# Fitting a minibinder to a DUF5329 protein

A tyrosine sits beside a leucine in a loop of the target, a DUF5329 domain-containing protein from Aquitalea. Together with a nearby helix bearing lysines, this loop offers a site for a 90-residue minibinder. All the complexes here are modelled, and the binding outcomes are predicted from them, not measured.

Target sequence: MSGDTMQKYGAALLLLVVQQALAMPTGVAGQEIQFLLDKIASSQCRFERSGSWYDAPTAVDHLKMKLDKAGDQVRSADDFIQGVASKSYLSGKPYHLACPGAPVQESALWLRAALKQYRQKH

Starting binder: QQQQQQQYRQYARTLYRRLERIRRQGRREAEQEFARKLRRPLRRGLRISDPGRLDFYYFQVLDDARQHLRQYAASGGGGSMAALLRLLEQ

This is the structural model for those sequences.
Amino acid sequence: MSGDTMQKYGAALLLLVVQQALAMPTGVAGQEIQFLLDKIASSQCRFERSGSWYDAPTAVDHLKMKLDKAGDQVRSADDFIQGVASKSYLSGKPYHLACPGAPVQESALWLRAALKQYRQKH
Amino acid sequence: QQQQQQQYRQYARTLYRRLERIRRQGRREAEQEFARKLRRPLRRGLRISDPGRLDFYYFQVLDDARQHLRQYAASGGGGSMAALLRLLEQ
């Protein structure tokens, strides 16, 4: 293998090993939740929680932290949206997002629409 | 189940005492309002019978509380709410 080819396969192998060690989500629920996290991560939206606005990487990190704690309390993408990504448990007020060119909306509505489109394609 | 619920109730009582101290000793309406705001979800959690649901519920309540306290600290707030934030970040 050339040095360039070895570097490509070395980086890919490291990523695969890290993903396997972290037990990447399996099954329909895991695939759908990963899709939602990826959609957030690749968006240009800003995400509001309790009056503060966050960029997409910060929003994803926060949701992953809550999901990791949830364990088997989240058994579907619907559980994830309703139980993790929809509202403050301090105030009960919904989370919001704002994407370029669109009005502010509740994060749960945006995520449910994304999930519906995903399920229609898969 | 009864013993696990008793552990969560003891934890909630400890937090109630700390929140009541913040409410009484708070010099600003924001501090008193925060103590009142957090007390209600802590009390609601005592009605959750499943230990896993209870643990995850309290985790989320406290996560949101830490966010609120960090915002308060970033705006220059201190005192008993800053002390509570340090406790919750342990």

The starting binder, our first running best, lays helix 3 across the site, reaching target Lys66, Lys69 and Tyr89. Its helix 2 meets target Leu90.

## Variant 1

Should we worry that L38F+F59I+Q60E might wreck binding? Yes, binding is predicted to worsen greatly.

In the running best, binder Leu38 rests on target Leu90, and binder Phe59 covers target Met65, Lys66 and Lys69. Binder Gln60 hydrogen-bonds to target Lys66, Tyr89 and the Gly83 backbone. Glutamate lacks glutamine's hydrogen-bond donor, which may matter, but the variant has no reliable pose to inspect.

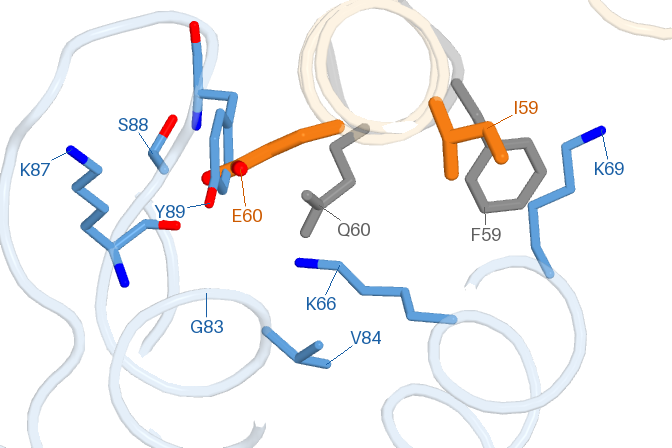
Q60E and F59I near target Lys66, Lys69 and Tyr89, with old side chains gray, new ones orange and target residues blue. Throughout, dashed lines are the polar contacts of just the one model drawn; only those that persist from model to model count as bonds in the text.

## Variant 2

How does F56Y+Y57F+V61I+Q67L change affinity for the target? It is predicted to lower it sharply.

On helix 3, Tyr56 gains a hydrogen bond to the target's Gly83 backbone but loses phenylalanine's contact with target Val84. Binder Phe57 lets go of target Tyr89, while binder Ile61 stays against it. Binder Leu67 lies against target Arg49 and Ser50, giving up hydrogen bonds to target Arg49 and Tyr54. The losses apparently outweigh the gains.

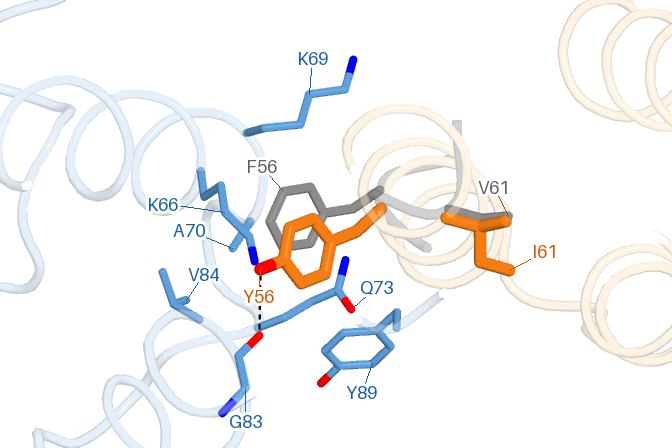
F56Y and V61I with target Gly83, Val84 and Tyr89.

## Variant 3

Does F56W+F59V+D64I+Q67F impair binding to the target? Yes, predicted binding is badly impaired.

Binder Asp64 normally hydrogen-bonds to target Tyr95 and the Tyr89 backbone, which an isoleucine side chain cannot do. The other mutations remove the binder's Gln67 amide and resize the phenylalanines facing the target helix. Any of these could explain why no convincing complex emerges.

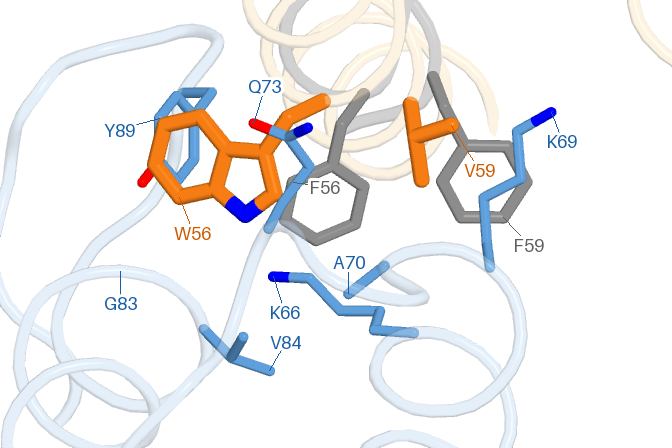
F56W and F59V beside target Lys66, Lys69 and Ala70.

## Variant 4

Does Q25S+P41K+D55S+H68Y bring about stronger binding than that of the running best? No, computed binding is about the same.

Lys41, on helix 2, leans on target Leu90 where proline only grazed it, while binder Tyr68 loses most of histidine's contact there. Binder Ser55 gives up the salt bridge to target Lys69, suggesting that it is dispensable or compensated. Position 25, on helix 1, makes no lasting contact either way. These mutations are not carried forward.

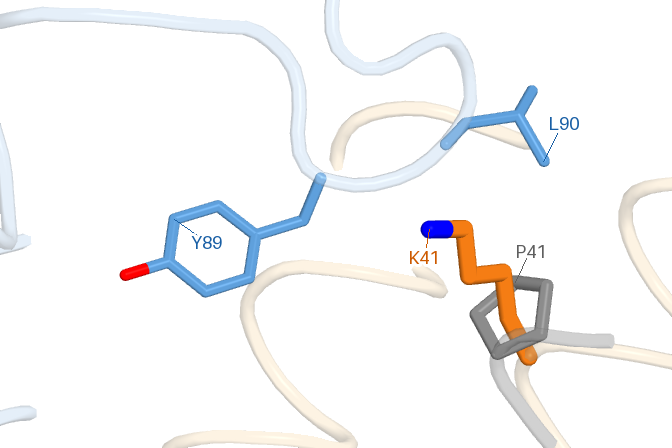
P41K next to target Tyr89 and Leu90.

## Variant 5

Is the K37I+F59N+D63H+D64E variant a poorer binder than the running best? Yes, it is predicted to be far poorer.

Beforehand, binder Lys37 touches target Leu90, and binder Asp63 hydrogen-bonds to target His62. The new contacts are uncertain. Plausibly, binder Asn59 is too small and polar to cover target Met65, or the longer binder Glu64 overshoots the loop backbone.

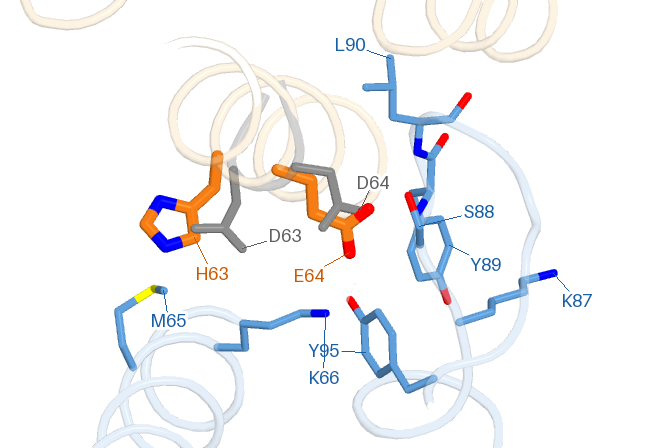
D64E and D63H with target Lys66, Tyr89 and Tyr95.

## Variant 6

Is there reason to fear that F56M+Q60E+D64A+Q67M might ruin binding? Yes, binding is expected to be much worse.

Binder Gln60, Asp64 and Gln67 form a hydrogen-bonding stripe along helix 3. Alanine and methionine would erase much of it, while F56M removes the ring lying against target Ala70 and Val84. The variant cannot be placed dependably, so these causes remain guesses.

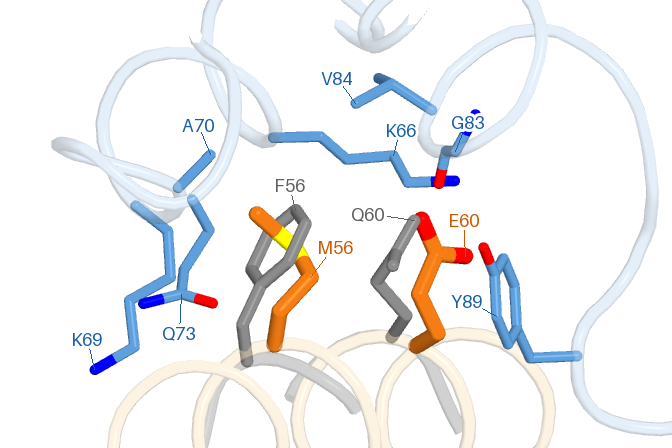
Q60E and F56M near target Lys66, Ala70 and Val84.

## Variant 7

What does P41W+F56D+F59E+Q67Y do to affinity? Modelled affinity falls steeply.

Acids might seem suited to the target's lysines, but binder Phe56 and Phe59 also cover nonpolar target Ala70 and Met65, and burying charge is costly. The variant also adds bulk near target Leu90 and replaces the amide that bonds to target Arg49. With no trustworthy pose, the lost rings are only a likely cause.

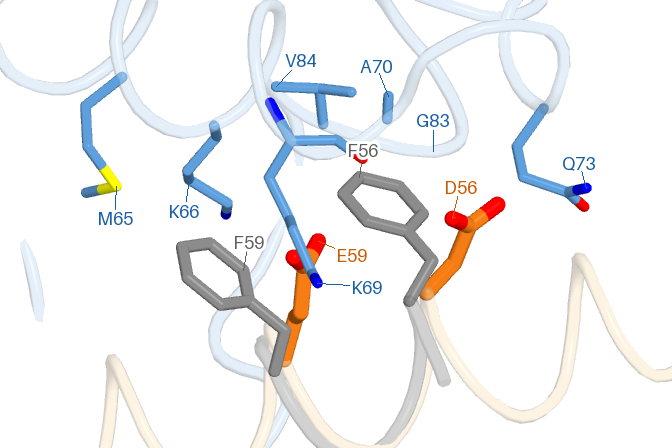
F59E and F56D beside target Met65, Lys69 and Ala70.

## Variant 8

Does L38Q+P41I+Q60R+V61I harm binding? Yes, the predicted harm is severe.

Binder Gln60 fits between target Lys66 and Tyr89, where arginine would bring extra length and a like charge beside the lysine. Binder Gln38 would offer target Leu90 a polar partner in place of leucine. These seem likelier culprits than the isoleucines near target Tyr89, though the bound arrangement is unresolved.

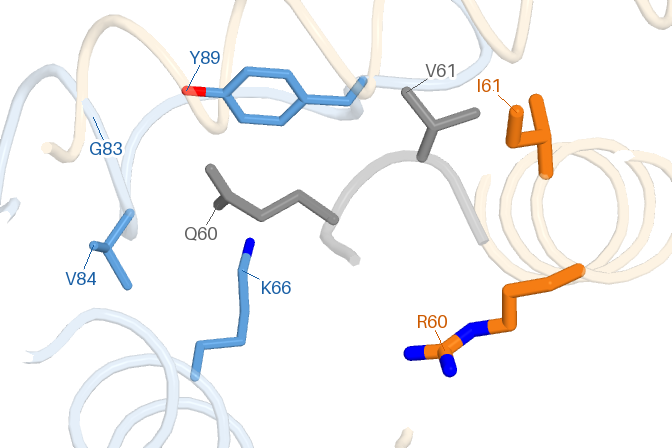
Q60R and V61I with target Lys66, Gly83 and Tyr89.

## Variant 9

Does L38P+R53Y+D64P give tighter binding than the running best? No, computed binding weakens greatly.

Binder Arg53 only brushes target Gln73, but binder Leu38 and Asp64 both meet target Leu90. Proline lacks a backbone NH, so it may distort helices 2 and 3 as well as removing the aspartate's hydrogen bonds. No clear binding mode appears.

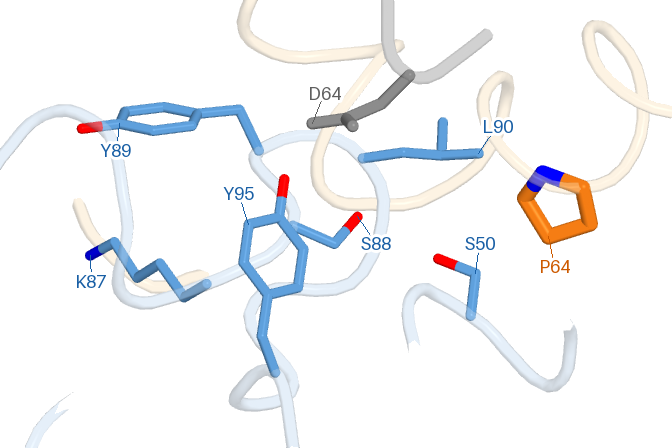
D64P near target Ser88, Tyr89, Leu90 and Tyr95.

## Variant 10

Does the K37R+Y57F+D64N variant bind less well than the running best? Yes, it is predicted to bind far less well.

Each mutation looks mild. Binder Arg37 keeps the charge near target Leu90, binder Phe57 keeps the ring that faced target Tyr89, and binder Asn64 keeps aspartate's shape. Yet the complex becomes uncertain. The binder may need the Asp64 charge or the Tyr57 hydroxyl, which variant 2 also lacks.

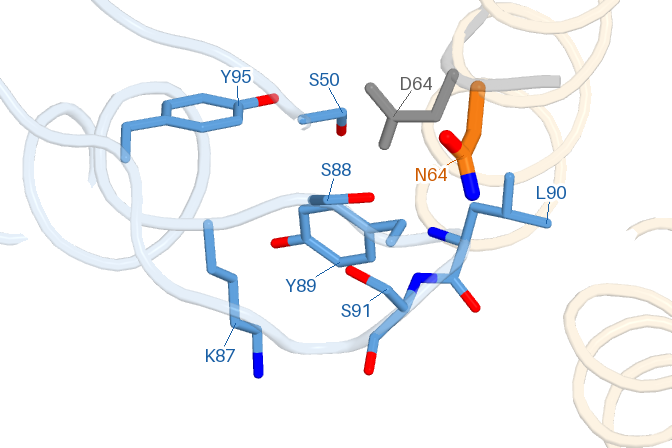
D64N with target Ser88, Tyr89 and Tyr95.

## Variant 11

Should we be concerned that F56D+V61W+D63I could spoil binding? Yes, a large loss is predicted.

Binder Asp56 would put a charge where phenylalanine met target Val84, and binder Trp61 may crowd target Tyr89, which the smaller valine touched. Binder Ile63 cannot keep the hydrogen bond to target His62. No credible pose is available to test these ideas.

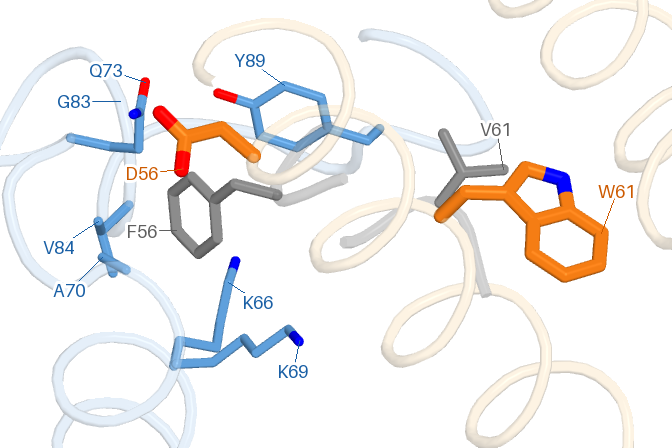
F56D and V61W beside target Ala70, Val84 and Tyr89.

## Variant 12

How does affinity respond to L38M+Y57L+D64E? It is expected to drop a long way.

All these positions face the target's Tyr89–Leu90 loop. On the binder, Met38 is more flexible than leucine, Leu57 lacks an aromatic ring, and Glu64 holds its charge farther out. The variant finds no settled position, hinting that this loop needs a precise fit.

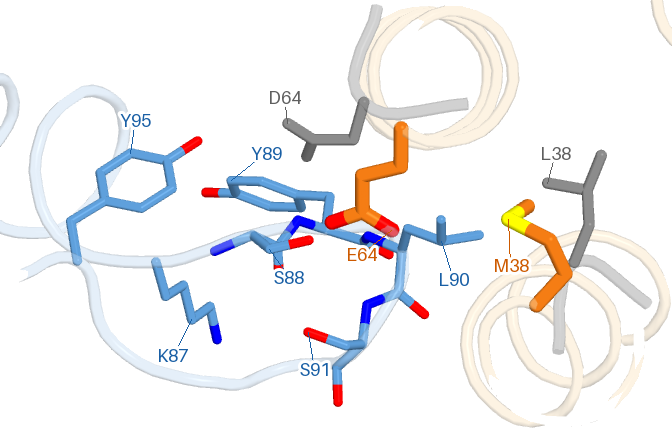
D64E and L38M near target Tyr89, Leu90 and Tyr95.

## Variant 13

Does D55L+Y57Q+F59L+D64E impair binding? Yes, modelled binding suffers heavily.

Helix 3 loses the acid paired with target Lys69 and the rings against target Tyr89 and Met65, and its new contacts cannot be established. Variant 4 tolerates losing that salt bridge, so suspicion falls on the rings and on D64E, shared with variants 5 and 12.

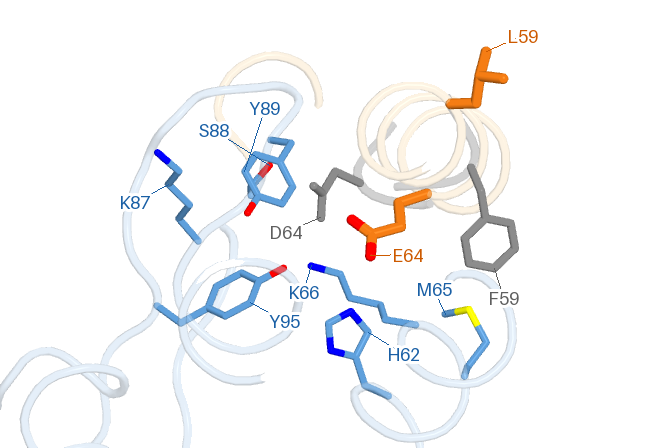
D64E and F59L with target Met65, Lys66 and Tyr89.

## Variant 14

Does F34I+D50E+R53S+V61L strengthen binding over the running best? No, predicted binding is much weaker.

Binder Phe34 only skims target Leu90, as binder Arg53 and loop residue Asp50 do target Gln73. Binder Val61 sits against target Tyr89, where leucine might fit differently. The variant's placement is unclear, and these contacts do not readily explain so large a loss.

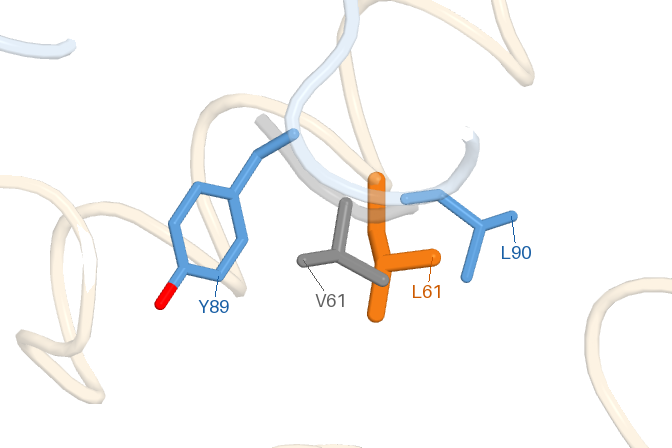
V61L next to target Tyr89 and Leu90.

## Variant 15

Is the K37L+P41A+R53A variant a poorer binder than the running best? No, it is predicted to be a better one.

On helix 2, Leu37 keeps lysine's contact with target Leu90 and also reaches target Ser91. Binder Ala41 and Ala53 stay at the fringe, near the target's loop and Gln73 respectively. Leucine plausibly suits its nonpolar neighbour, and replacing proline may steady the helix, but neither effect is isolated. All three mutations carry forward into the new running best.

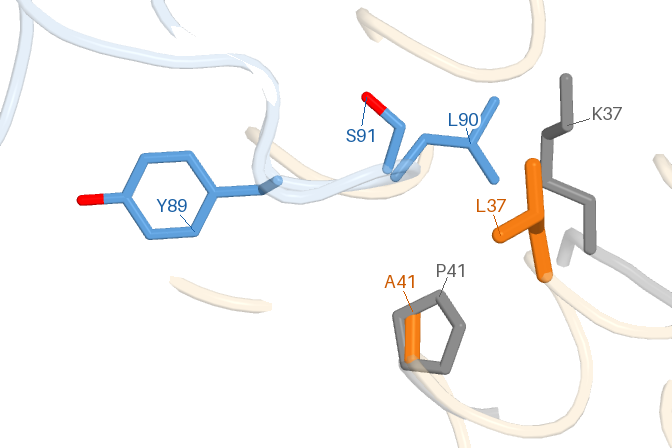
K37L and P41A with target Tyr89, Leu90 and Ser91.

## Variant 16

Should we worry that A12V+Q60N+D63W+Q71K might wreck binding? No, it is predicted to enhance it.

Binder Trp63 trades aspartate's hydrogen bond with target His62 for packing across target His62, Met65 and Lys66. The shorter binder Asn60 loses its bond to the target's Gly83 backbone but keeps the one to target Lys66. Binder Lys71 preserves a hydrogen bond to target Ser52, and Val12, on helix 1, stays out of the interface.

Elsewhere, binder Asp64 gains a salt bridge with target Lys66 and a hydrogen bond to the target's Leu90 backbone. Binder Asp55, Phe56 and Phe59 lose contacts with target Lys69, Val84 and Lys66, respectively. The broad tryptophan ring and new salt bridge may outweigh those losses, though no single mutation can be credited. This variant becomes the running best.

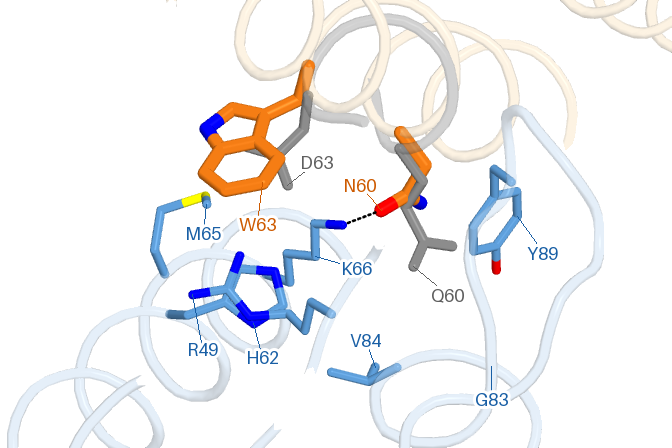
Q60N and D63W beside target His62, Met65, Lys66 and Tyr89.

## The overall best

Variant 16 is the overall best, carrying A12V+K37L+P41A+R53A+Q60N+D63W+Q71K. It is predicted to bind far better than the starting design, and its interface is modelled with confidence.

Final binder: QQQQQQQYRQYVRTLYRRLERIRRQGRREAEQEFARLLRRALRRGLRISDPGALDFYYFNVLWDARQHLRKYAASGGGGSMAALLRLLEQ

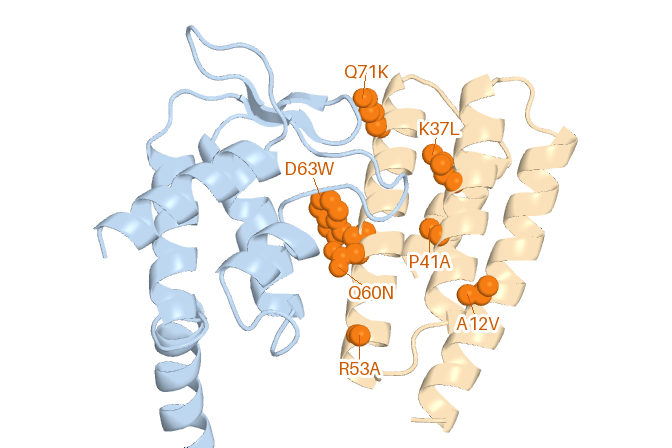
The whole final complex, with the target pale blue, the binder pale orange and side chains that differ from the start as orange spheres.

## What this target wants

The predictions favor nonpolar cover for the target's loop. Binder Phe34, Leu37 and Leu38, joined by His68, surround target Leu90, while the aromatic Tyr57 and compact Val61 of the binder meet target Tyr89. Along the target helix from His62 to Ala70, they favor aromatic rings, supplied by binder Phe56, Phe59 and Trp63.

Between these patches, the preferred binder side chains are short and polar: a neutral amide at 60 for target Lys66, and aspartate at 64 for that lysine and the loop backbone. At the edge, glutamine or lysine at binder position 71 can hydrogen-bond to target Ser52.

The predictions argue against acids in place of the phenylalanines, a charge at binder position 60, and new prolines in the helices. Every variant that alters binder Leu38, Phe56, Tyr57, Phe59, Val61 or Asp64 is computed to bind far worse, even when the swap is conservative. Those mutations always come with others, so their individual costs are unknown, but the predictions favor leaving these residues in place.